Mutating a nanobody against a CheW-like protein from Haliea

The target was a CheW-like domain-containing protein from Haliea sp., or possibly one domain of it: MPAALDALASLRERWRASATPVPVVAPVPTPWRGVRVRLAETWQLFPQSALDAVIPCPAVSRIPGTRPFVMGVASWQGGLIPVLSGECLFGLADAPGPARGYALVVRRRGFHFALTTAELRGPLTLAEEAFTESIPPTAPRAEWCSGSVEFGGQVLAVVDIDRLLSDPRLSDTVLPRPCSEESLS

The starting binder was a nanobody (VHH) of 124 residues: QVQLVESGGSLVQPGGSLRLSCAASGRERVIMLMGWFRQAPGKEREFVAAIEMIEGNTNYADSAKGRFTLSRDNTKNTVYLQMNSLKPDDTAVYYCAANTGLDLSYSEEAFQYWGQGTQVTVSS

Backbone model:
Amino acid sequence: MPAALDALASLRERWRASATPVPVVAPVPTPWRGVRVRLAETWQLFPQSALDAVIPCPAVSRIPGTRPFVMGVASWQGGLIPVLSGECLFGLADAPGPARGYALVVRRRGFHFALTTAELRGPLTLAEEAFTESIPPTAPRAEWCSGSVEFGGQVLAVVDIDRLLSDPRLSDTVLPRPCSEESLS
Amino acid sequence: QVQLVESGGSLVQPGGSLRLSCAASGRERVIMLMGWFRQAPGKEREFVAAIEMIEGNTNYADSAKGRFTLSRDNTKNTVYLQMNSLKPDDTAVYYCAANTGLDLSYSEEAFQYWGQGTQVTVSS
Repeated sequence: MPAALDALASLRERWRASATPVPVVAPVPTPWRGVRVRLAETWQLFPQSALDAVIPCPAVSRIPGTRPFVMGVASWQGGLIPVLSGECLFGLADAPGPARGYALVVRRRGFHFALTTAELRGPLTLAEEAFTESIPPTAPRAEWCSGSVEFGGQVLAVVDIDRLLSDPRLSDTVLPRPCSEESLS
Repeated sequence: QVQLVESGGSLVQPGGSLRLSCAASGRERVIMLMGWFRQAPGKEREFVAAIEMIEGNTNYADSAKGRFTLSRDNTKNTVYLQMNSLKPDDTAVYYCAANTGLDLSYSEEAFQYWGQGTQVTVSS
């Protein structure tokens, strides 16, 4: 438990340190590469540059008193990393679904965590002409998106992981509530 | 790390068929791409075919199209190369290769893990 709490505290500190927003208009690298990710029933694109690995969804150790998007911690490369529910984090579910399928390991700007997915499709390489800066108004967490791509007859929002990593609302929600409050009922 | 073991290489007559397999073990990362390269004596190693392990999409070199079929079994972390209508020009050591990265490239440099190879000989 202390090591697991240390992993969550590190994530909180990274979010607190990263509260400054990243500018919206950075050029899209060419060719763009990323993965198609389903969170609940919604498909989005995650850029390759934000991802360290795709792993089988790991066995997760729950930490009492955490929000639903904090599923707990898992073993990874000799240490513990936080595991976050992608569908909960993106506001698409109130509780995480079954831990199955694949997870995305994010290692960037001192962040290190896994994000669960409902489904993953393989890497996609796109030319610059495929992107627009418009974001569908129905995109989940549109404030974390940098644009969209038409693929397979559908418009997919492109997640800008740096905006997610800079969201100040998340820092105070990753740590559990004190244990004494869990006993008040 | 990933370890790749090929099997199925043999001597066959022209027009014959052969099935190669490659089993992957010892990994923490999802293998995103598995494929086959081959090297004939005195020649550079060349791409034959690859399969995206998650979606099953395949890509074939021109020399393999229509004759070779690549498939996968994710429960065994294994890929299979069915080779039909074999020609003497198909004689080579066939190497299994794998990539756990997100770079969707069929160049030799993109594949991080390699098997030791299996010999295919097509002779009249």

Residues are numbered sequentially along each chain, not by an antibody scheme. Every structure and outcome here was computed, and none was measured.

The site lay mostly on strands of the target, and all three of the binder's CDR loops reached it. In CDR1, V30 formed a backbone-to-backbone hydrogen bond with target V54 and rested against target V54, I55, P56 and Y102. Binder R29 made a salt bridge with target D52, binder E28 and R29 touched target W76, and binder M32 met target V54 and P123. In CDR2, I54 lay against target Y102 and L120, while binder E55 paired with target R36 and leaned on target R121. In CDR3, L102 touched target Q48 and L51, binder D103 made a salt bridge with target R33, and binder L104 sat on target P123. This design served as the first lead.

1. Incorporating E to P at position 108 was predicted to leave affinity about the same. This CDR3 position had no steady contact with the target as either residue, which suggested that the loop could lose a charge and take a more rigid backbone there at little cost. The mutation was not kept.

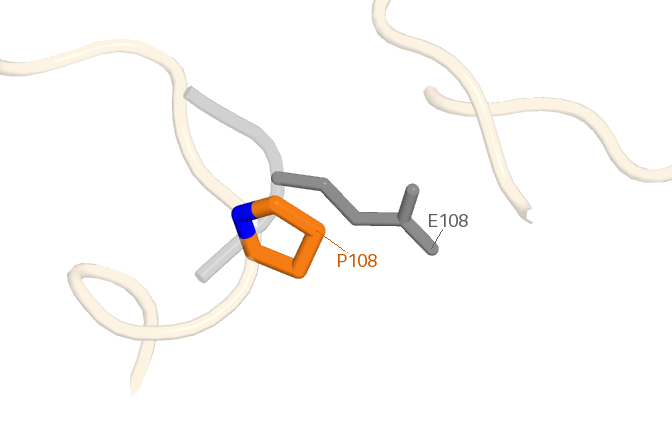
E to P at position 108, with the old side chain in gray and the new in orange; target residues, blue in the close-ups, are too distant to be drawn here. Throughout, dashed lines are the polar contacts of just the one model drawn; a bond that most other predictions lack is treated as absent in the text.

2. L to I at position 104, applied to the current lead, yielded a tighter binder in the prediction. Both side chains rested on target P123 from CDR3, but in CDR2 binder E55 gained a hydrogen bond to the backbone of target G122. Isoleucine branches closer to the backbone than leucine, and that shape may have seated the binder better against this target loop. The variant became the current lead.

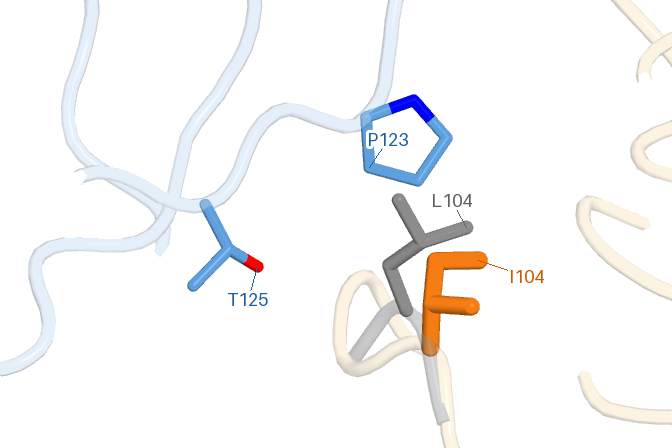
L to I at position 104, with target P123 and T125.

3. M to L at position 32 likely made the binder neither tighter nor looser than the current lead, as modelled. In CDR1, methionine had reached target V54 and P123, whereas the shorter leucine reached only V54. Binder I54 also lost its contact with target L120. These losses apparently mattered little in this setting, and the current lead stayed as it was.

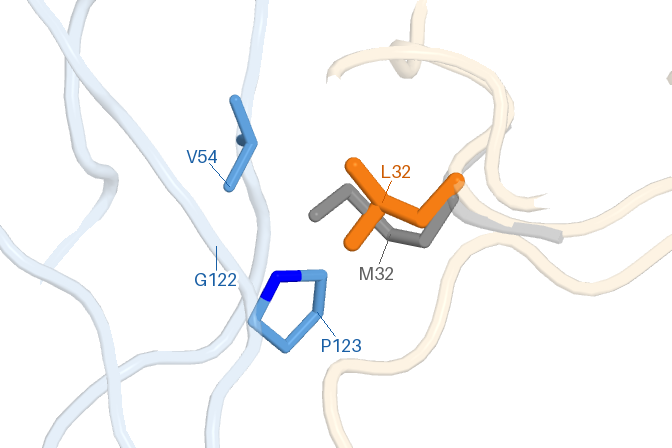
M to L at position 32, with target V54, G122 and P123.

4. L to N at position 102 left the nanobody a weaker predicted binder. The CDR3 leucine had lain against target Q48 and L51, while asparagine touched target D52 instead. Binder R29 lost its salt bridge to that aspartate, and CDR2 lost packing on target L120 and G122. New contacts with target P123 and R33 evidently did not compensate. The polar amide may have unsettled its surroundings, and the mutation was dropped.

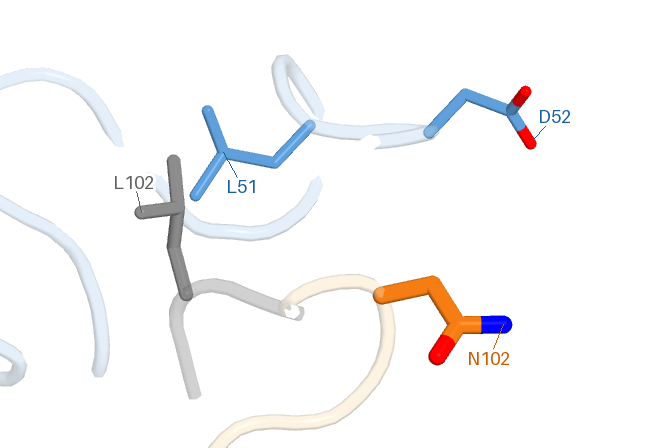
L to N at position 102, with the old binder laid onto the new pose beside target L51 and D52.

5. Incorporating L to I at position 33 was predicted to boost affinity. Leucine at this CDR1 position had made no steady contact, but isoleucine reached target P123. Binder E52 also settled on that proline, binder I54 on target R121, and binder L102 on target G34. A small change in hydrophobic shape thus seemed to improve the fit of all three loops. This variant, carrying I33 and I104, became the current lead.

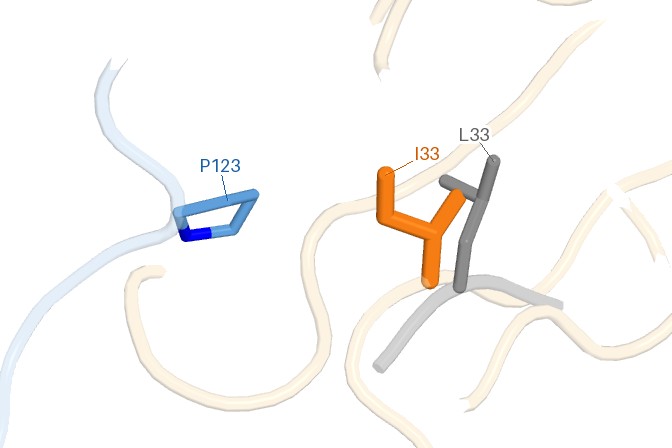
L to I at position 33, with target P123.

6. E to D at position 55 yielded a far looser binder in the computation. Aspartate kept the salt bridge with target R36 and the hydrogen bond to the backbone of target G122, but lost glutamate's packing against target R121 and G122. Binder I33 and E52 came off target P123, and binder L102 off target G34. Aspartate is one methylene shorter, so holding the same polar partners may have cost the surrounding fit. Glutamate was retained.

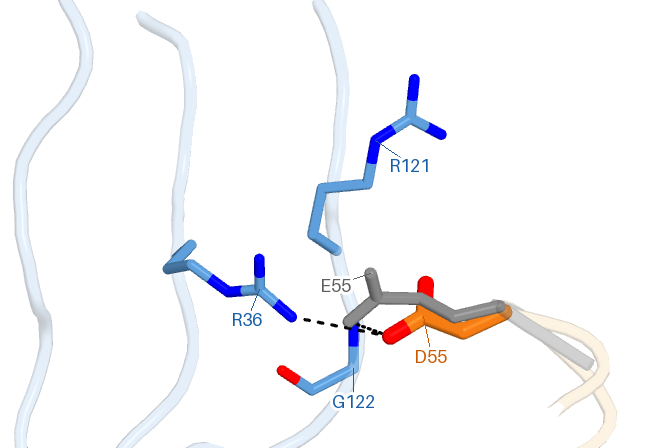
E to D at position 55, with target R36, R121 and G122.

7. Together, I to L at position 54, E to D at position 55 and I to L at position 104 were predicted to make the binder far looser than the current lead. Binder L54 added target Y102 and G122 to the contacts of isoleucine, while binder L104 kept target P123 but lost T125. Binder D55 again held its polar bonds without the packing, and the same contacts vanished elsewhere as in variant 6. The aspartate alone could account for a large drop, so the leucines could not be judged. None was kept.

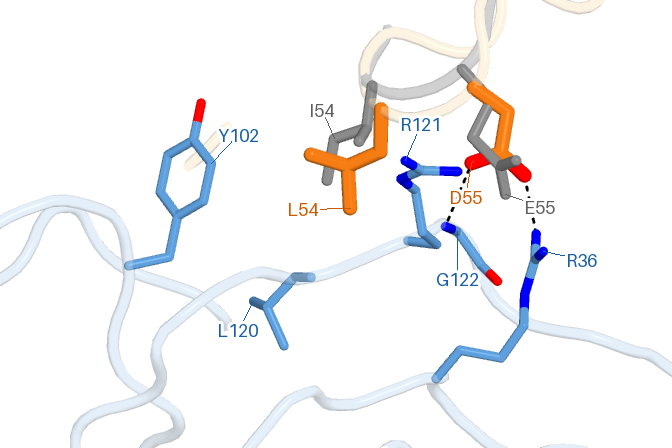
I to L at position 54 and E to D at position 55, with target R36, Y102, L120, R121 and G122.

8. M to L at position 32, now tried alongside binder I33, left the nanobody a weaker binder in the model. Leucine kept methionine's contact with target V54 and added target P123, but binder L102 lost its hold on target G34 and P123. The branched side chain may have competed with CDR3 for room. A mutation that had been neutral in variant 3 was therefore unfavorable on a different lead, and it was set aside.

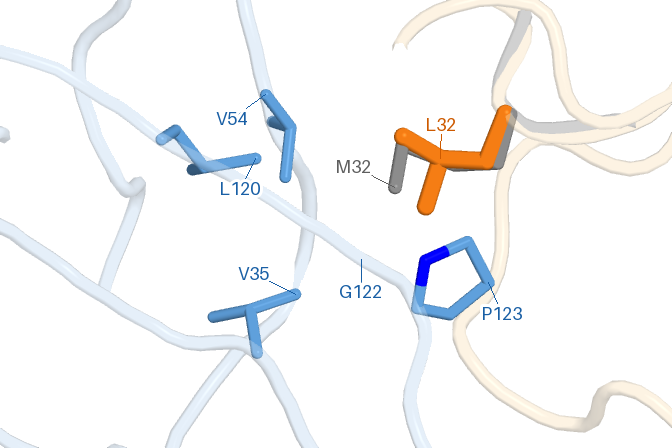
M to L at position 32, with target V35, V54, L120, G122 and P123.

9. Incorporating E to D at position 52 was predicted to reduce affinity sharply. Either acid at this CDR2 position touched target P123, although with aspartate binder L102 slipped off target G34 and P123. Since the charge was unchanged, side-chain length probably mattered, but the contacts did not fully explain so large a loss. The current lead was unchanged.

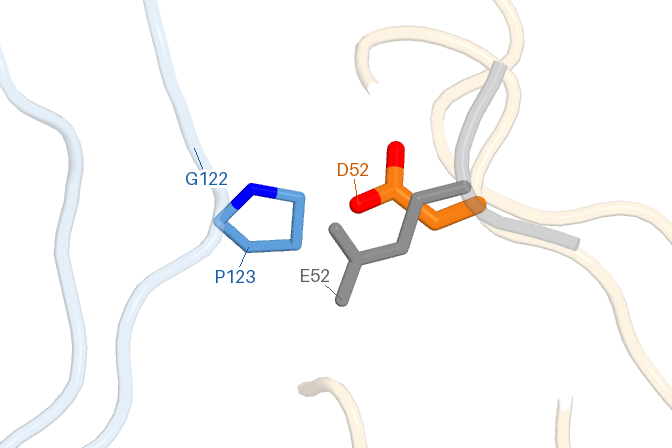
E to D at position 52, with target G122 and P123.

10. E to P at position 52, applied to the current lead, yielded a much looser modelled binder. Proline still touched target P123, and binder E55 gained a backbone-to-backbone hydrogen bond with target G122. However, binder I54 lost target R121, and binder L102 lost target G34 and V35. Like aspartate, proline lacks the reach of glutamate, and its ring may also have constrained CDR2. The mutation was discarded.

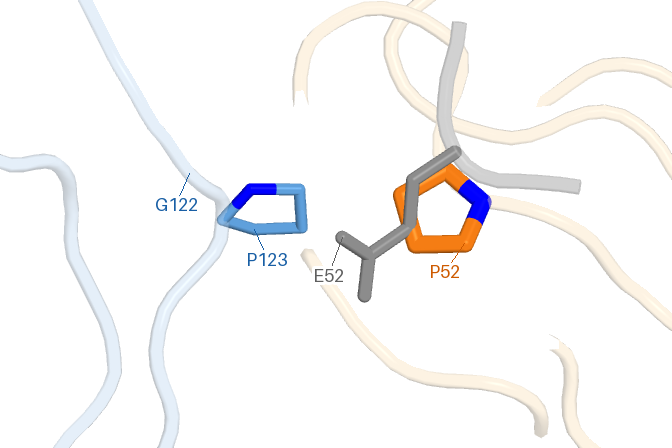
E to P at position 52, with target G122 and P123.

11. R to K at position 29 was expected to make the binder neither tighter nor looser than the current lead. Lysine lay against target A53 and W76 as arginine had, but gave up both the salt bridge with target D52 and the hydrogen bond to its backbone. Those bonds apparently added little, as can happen when water competes for charged groups. Arginine stayed in place.

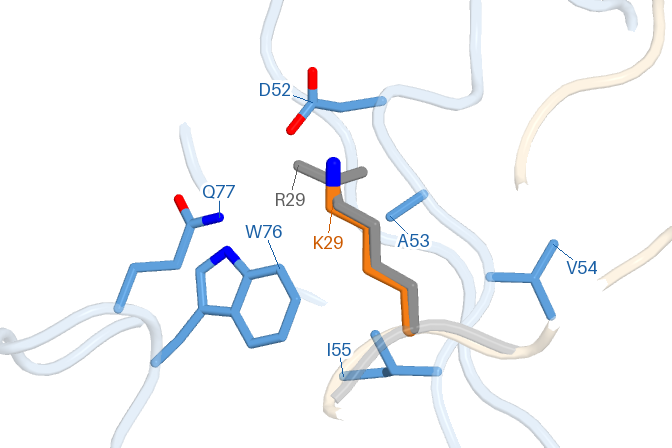
R to K at position 29, with target D52, A53, V54, I55, W76 and Q77.

12. I to T at position 54 left the nanobody a weaker binder by prediction. Threonine exchanged packing on target L120 and R121 for a hydrogen bond to the backbone of target G122, while binder E55 lost its own bond to that glycine. Binder E52 gained contact with target G122, but binder R29 lost its salt bridge and its packing on target A53. The hydroxyl seemed merely to replace an existing bond at the price of nonpolar contact. Isoleucine was retained.

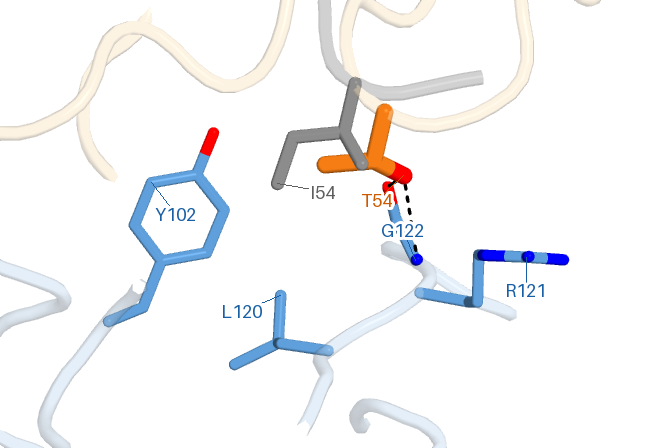
I to T at position 54, with target Y102, L120, R121 and G122.

13. Incorporating M to L at position 32, L to A at position 102 and I to L at position 104 was predicted to boost affinity. Binder L102 had covered target R33, G34, V35, Q48 and P123, whereas alanine made a backbone-to-backbone hydrogen bond with target L51. Binder position 104, previously on target P123 and T125, took over much of the vacated surface: its leucine lay against target R33, G34, Q48 and P123, and its backbone bonded to Q48. Binder S105 also reached target R33, and binder position 32 stayed on target V54. Binder R29 let go of target D52 and A53. The small alanine plausibly made room for the leucine, although no mutation could be credited alone. All three entered the current lead.

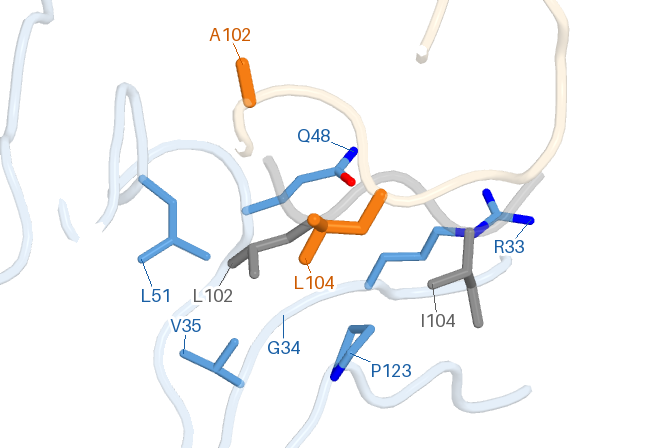
I to L at position 104 and L to A at position 102, with the old binder laid onto the new pose beside target R33, G34, V35, Q48, L51 and P123.

14. I to G at position 54, A to G at position 102 and S to I at position 105, applied together, yielded a far looser predicted binder. Binder G54 traded packing on target R121 for a backbone bond with target G122. Binder G102 kept the bond to target L51 and added one to target Q48, while binder I105 lost serine's contact with target R33. The pose shifted, giving CDR1 some new contacts but taking binder V30 off target I55 and costing binder E55 its packing on target R121 and its bond to target G122. The glycines may have made the loops too flexible, but the effects could not be separated. None was carried forward.

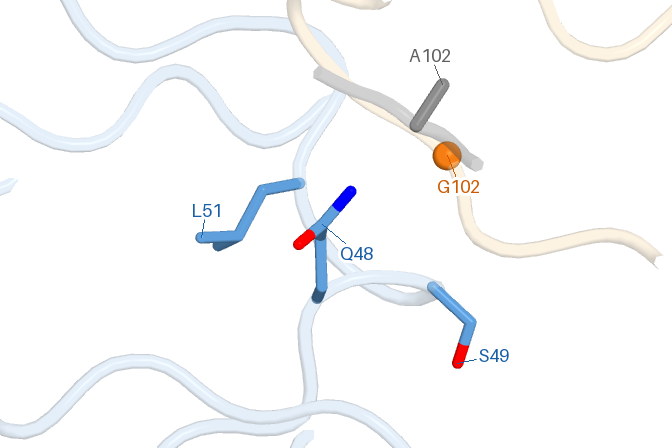
A to G at position 102, with target Q48, S49 and L51.

15. E to L at position 55 likely made the binder far looser than the current lead, according to the computation. Glutamate had paired with target R36, bonded to the backbone of target G122 and rested against target R121 and G122. With leucine, the binder could not be placed reliably, so no new contacts could be read. Loss of the carboxylate was a plausible cause, since leucine's side chain can form neither polar bond. The mutation was dropped.

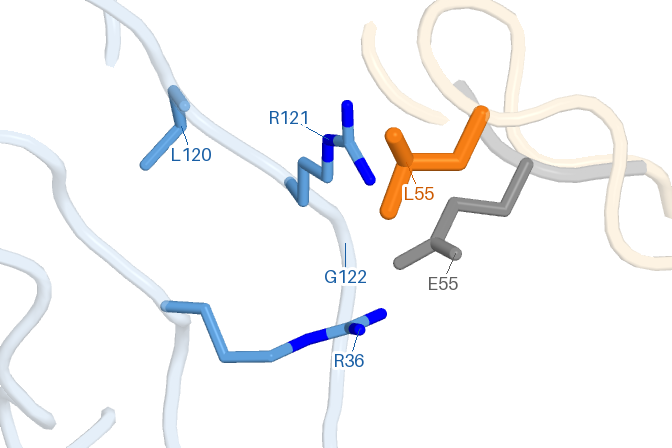
E to L at position 55, with target R36, L120, R121 and G122.

16. E to Y at position 55 left the nanobody a much weaker binder in the model. Tyrosine still leaned on target R121 but lost the salt bridge with target R36 and the contacts with target G122. Binder I54 moved from target R121 to Y102, and CDR1 picked up target A53 and P56. Aromatic bulk apparently could not stand in for a well-placed negative charge, and glutamate remained.

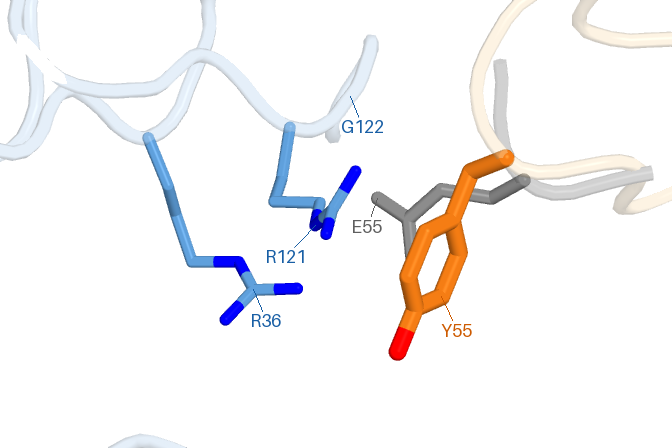
E to Y at position 55, with target R36, R121 and G122.

17. Incorporating D to G at position 103 was predicted to reduce affinity greatly. Both residues only grazed target Q48, so direct contact did not explain the result. Binder G101 gained a backbone hydrogen bond to target Q48, but binder L104 lost target G34, binder S105 lost target R33, and binder I54 lost target R121. Aspartate may have held CDR3 in a shape that the more flexible glycine could not maintain. The mutation was not kept.

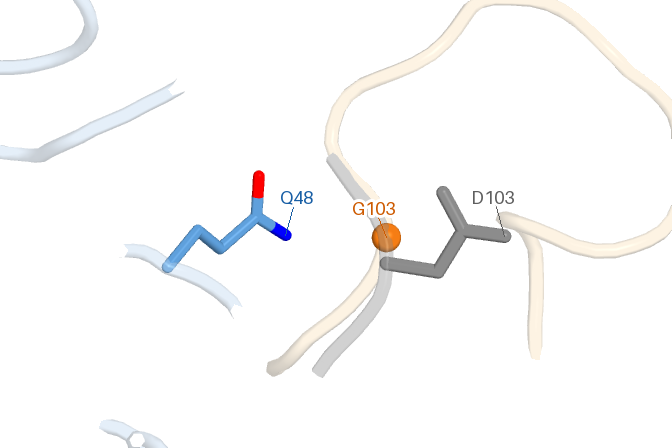
D to G at position 103, with target Q48.

The best design overall was variant 13, which was predicted to bind far better than the starting nanobody. It differed from the start by M to L at position 32, L to I at position 33 and L to A at position 102, position 104 having returned to leucine.

Its sequence was: QVQLVESGGSLVQPGGSLRLSCAASGRERVILIMGWFRQAPGKEREFVAAIEMIEGNTNYADSAKGRFTLSRDNTKNTVYLQMNSLKPDDTAVYYCAANTGADLSYSEEAFQYWGQGTQVTVSS

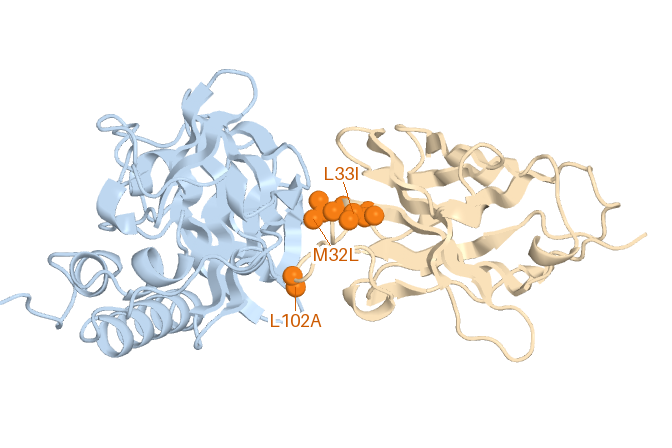
The whole final complex, with the target in pale blue, the binder in pale orange and the side chains that differ from the start as orange spheres.

Against this target, the predictions favored a binder that gathered around target R121, G122 and P123 while pairing a negative charge with target R36. Glutamate at binder position 55 supplied both the charge and the reach, and a shorter acid, an aliphatic residue and an aromatic one all fared far worse. Nearby, the binder did best with glutamate at 52 and isoleucine at 33, both on target P123, and with isoleucine rather than threonine at 54. Binder V30, which was never varied, held the target strand at V54 through its backbone and side chain.

In CDR3, the predictions favored a leucine on the target surface around R33, G34 and Q48, best supplied from binder position 104 in combination with alanine at 102 and leucine at 32. Lysine at binder position 29 and proline at 108 were tolerated without gain. The binder changes to avoid were shortening or replacing the glutamates at 52 and 55, asparagine at 102 and glycine at 103. An added hydrogen bond was no assurance of better predicted binding when the packing around it was lost.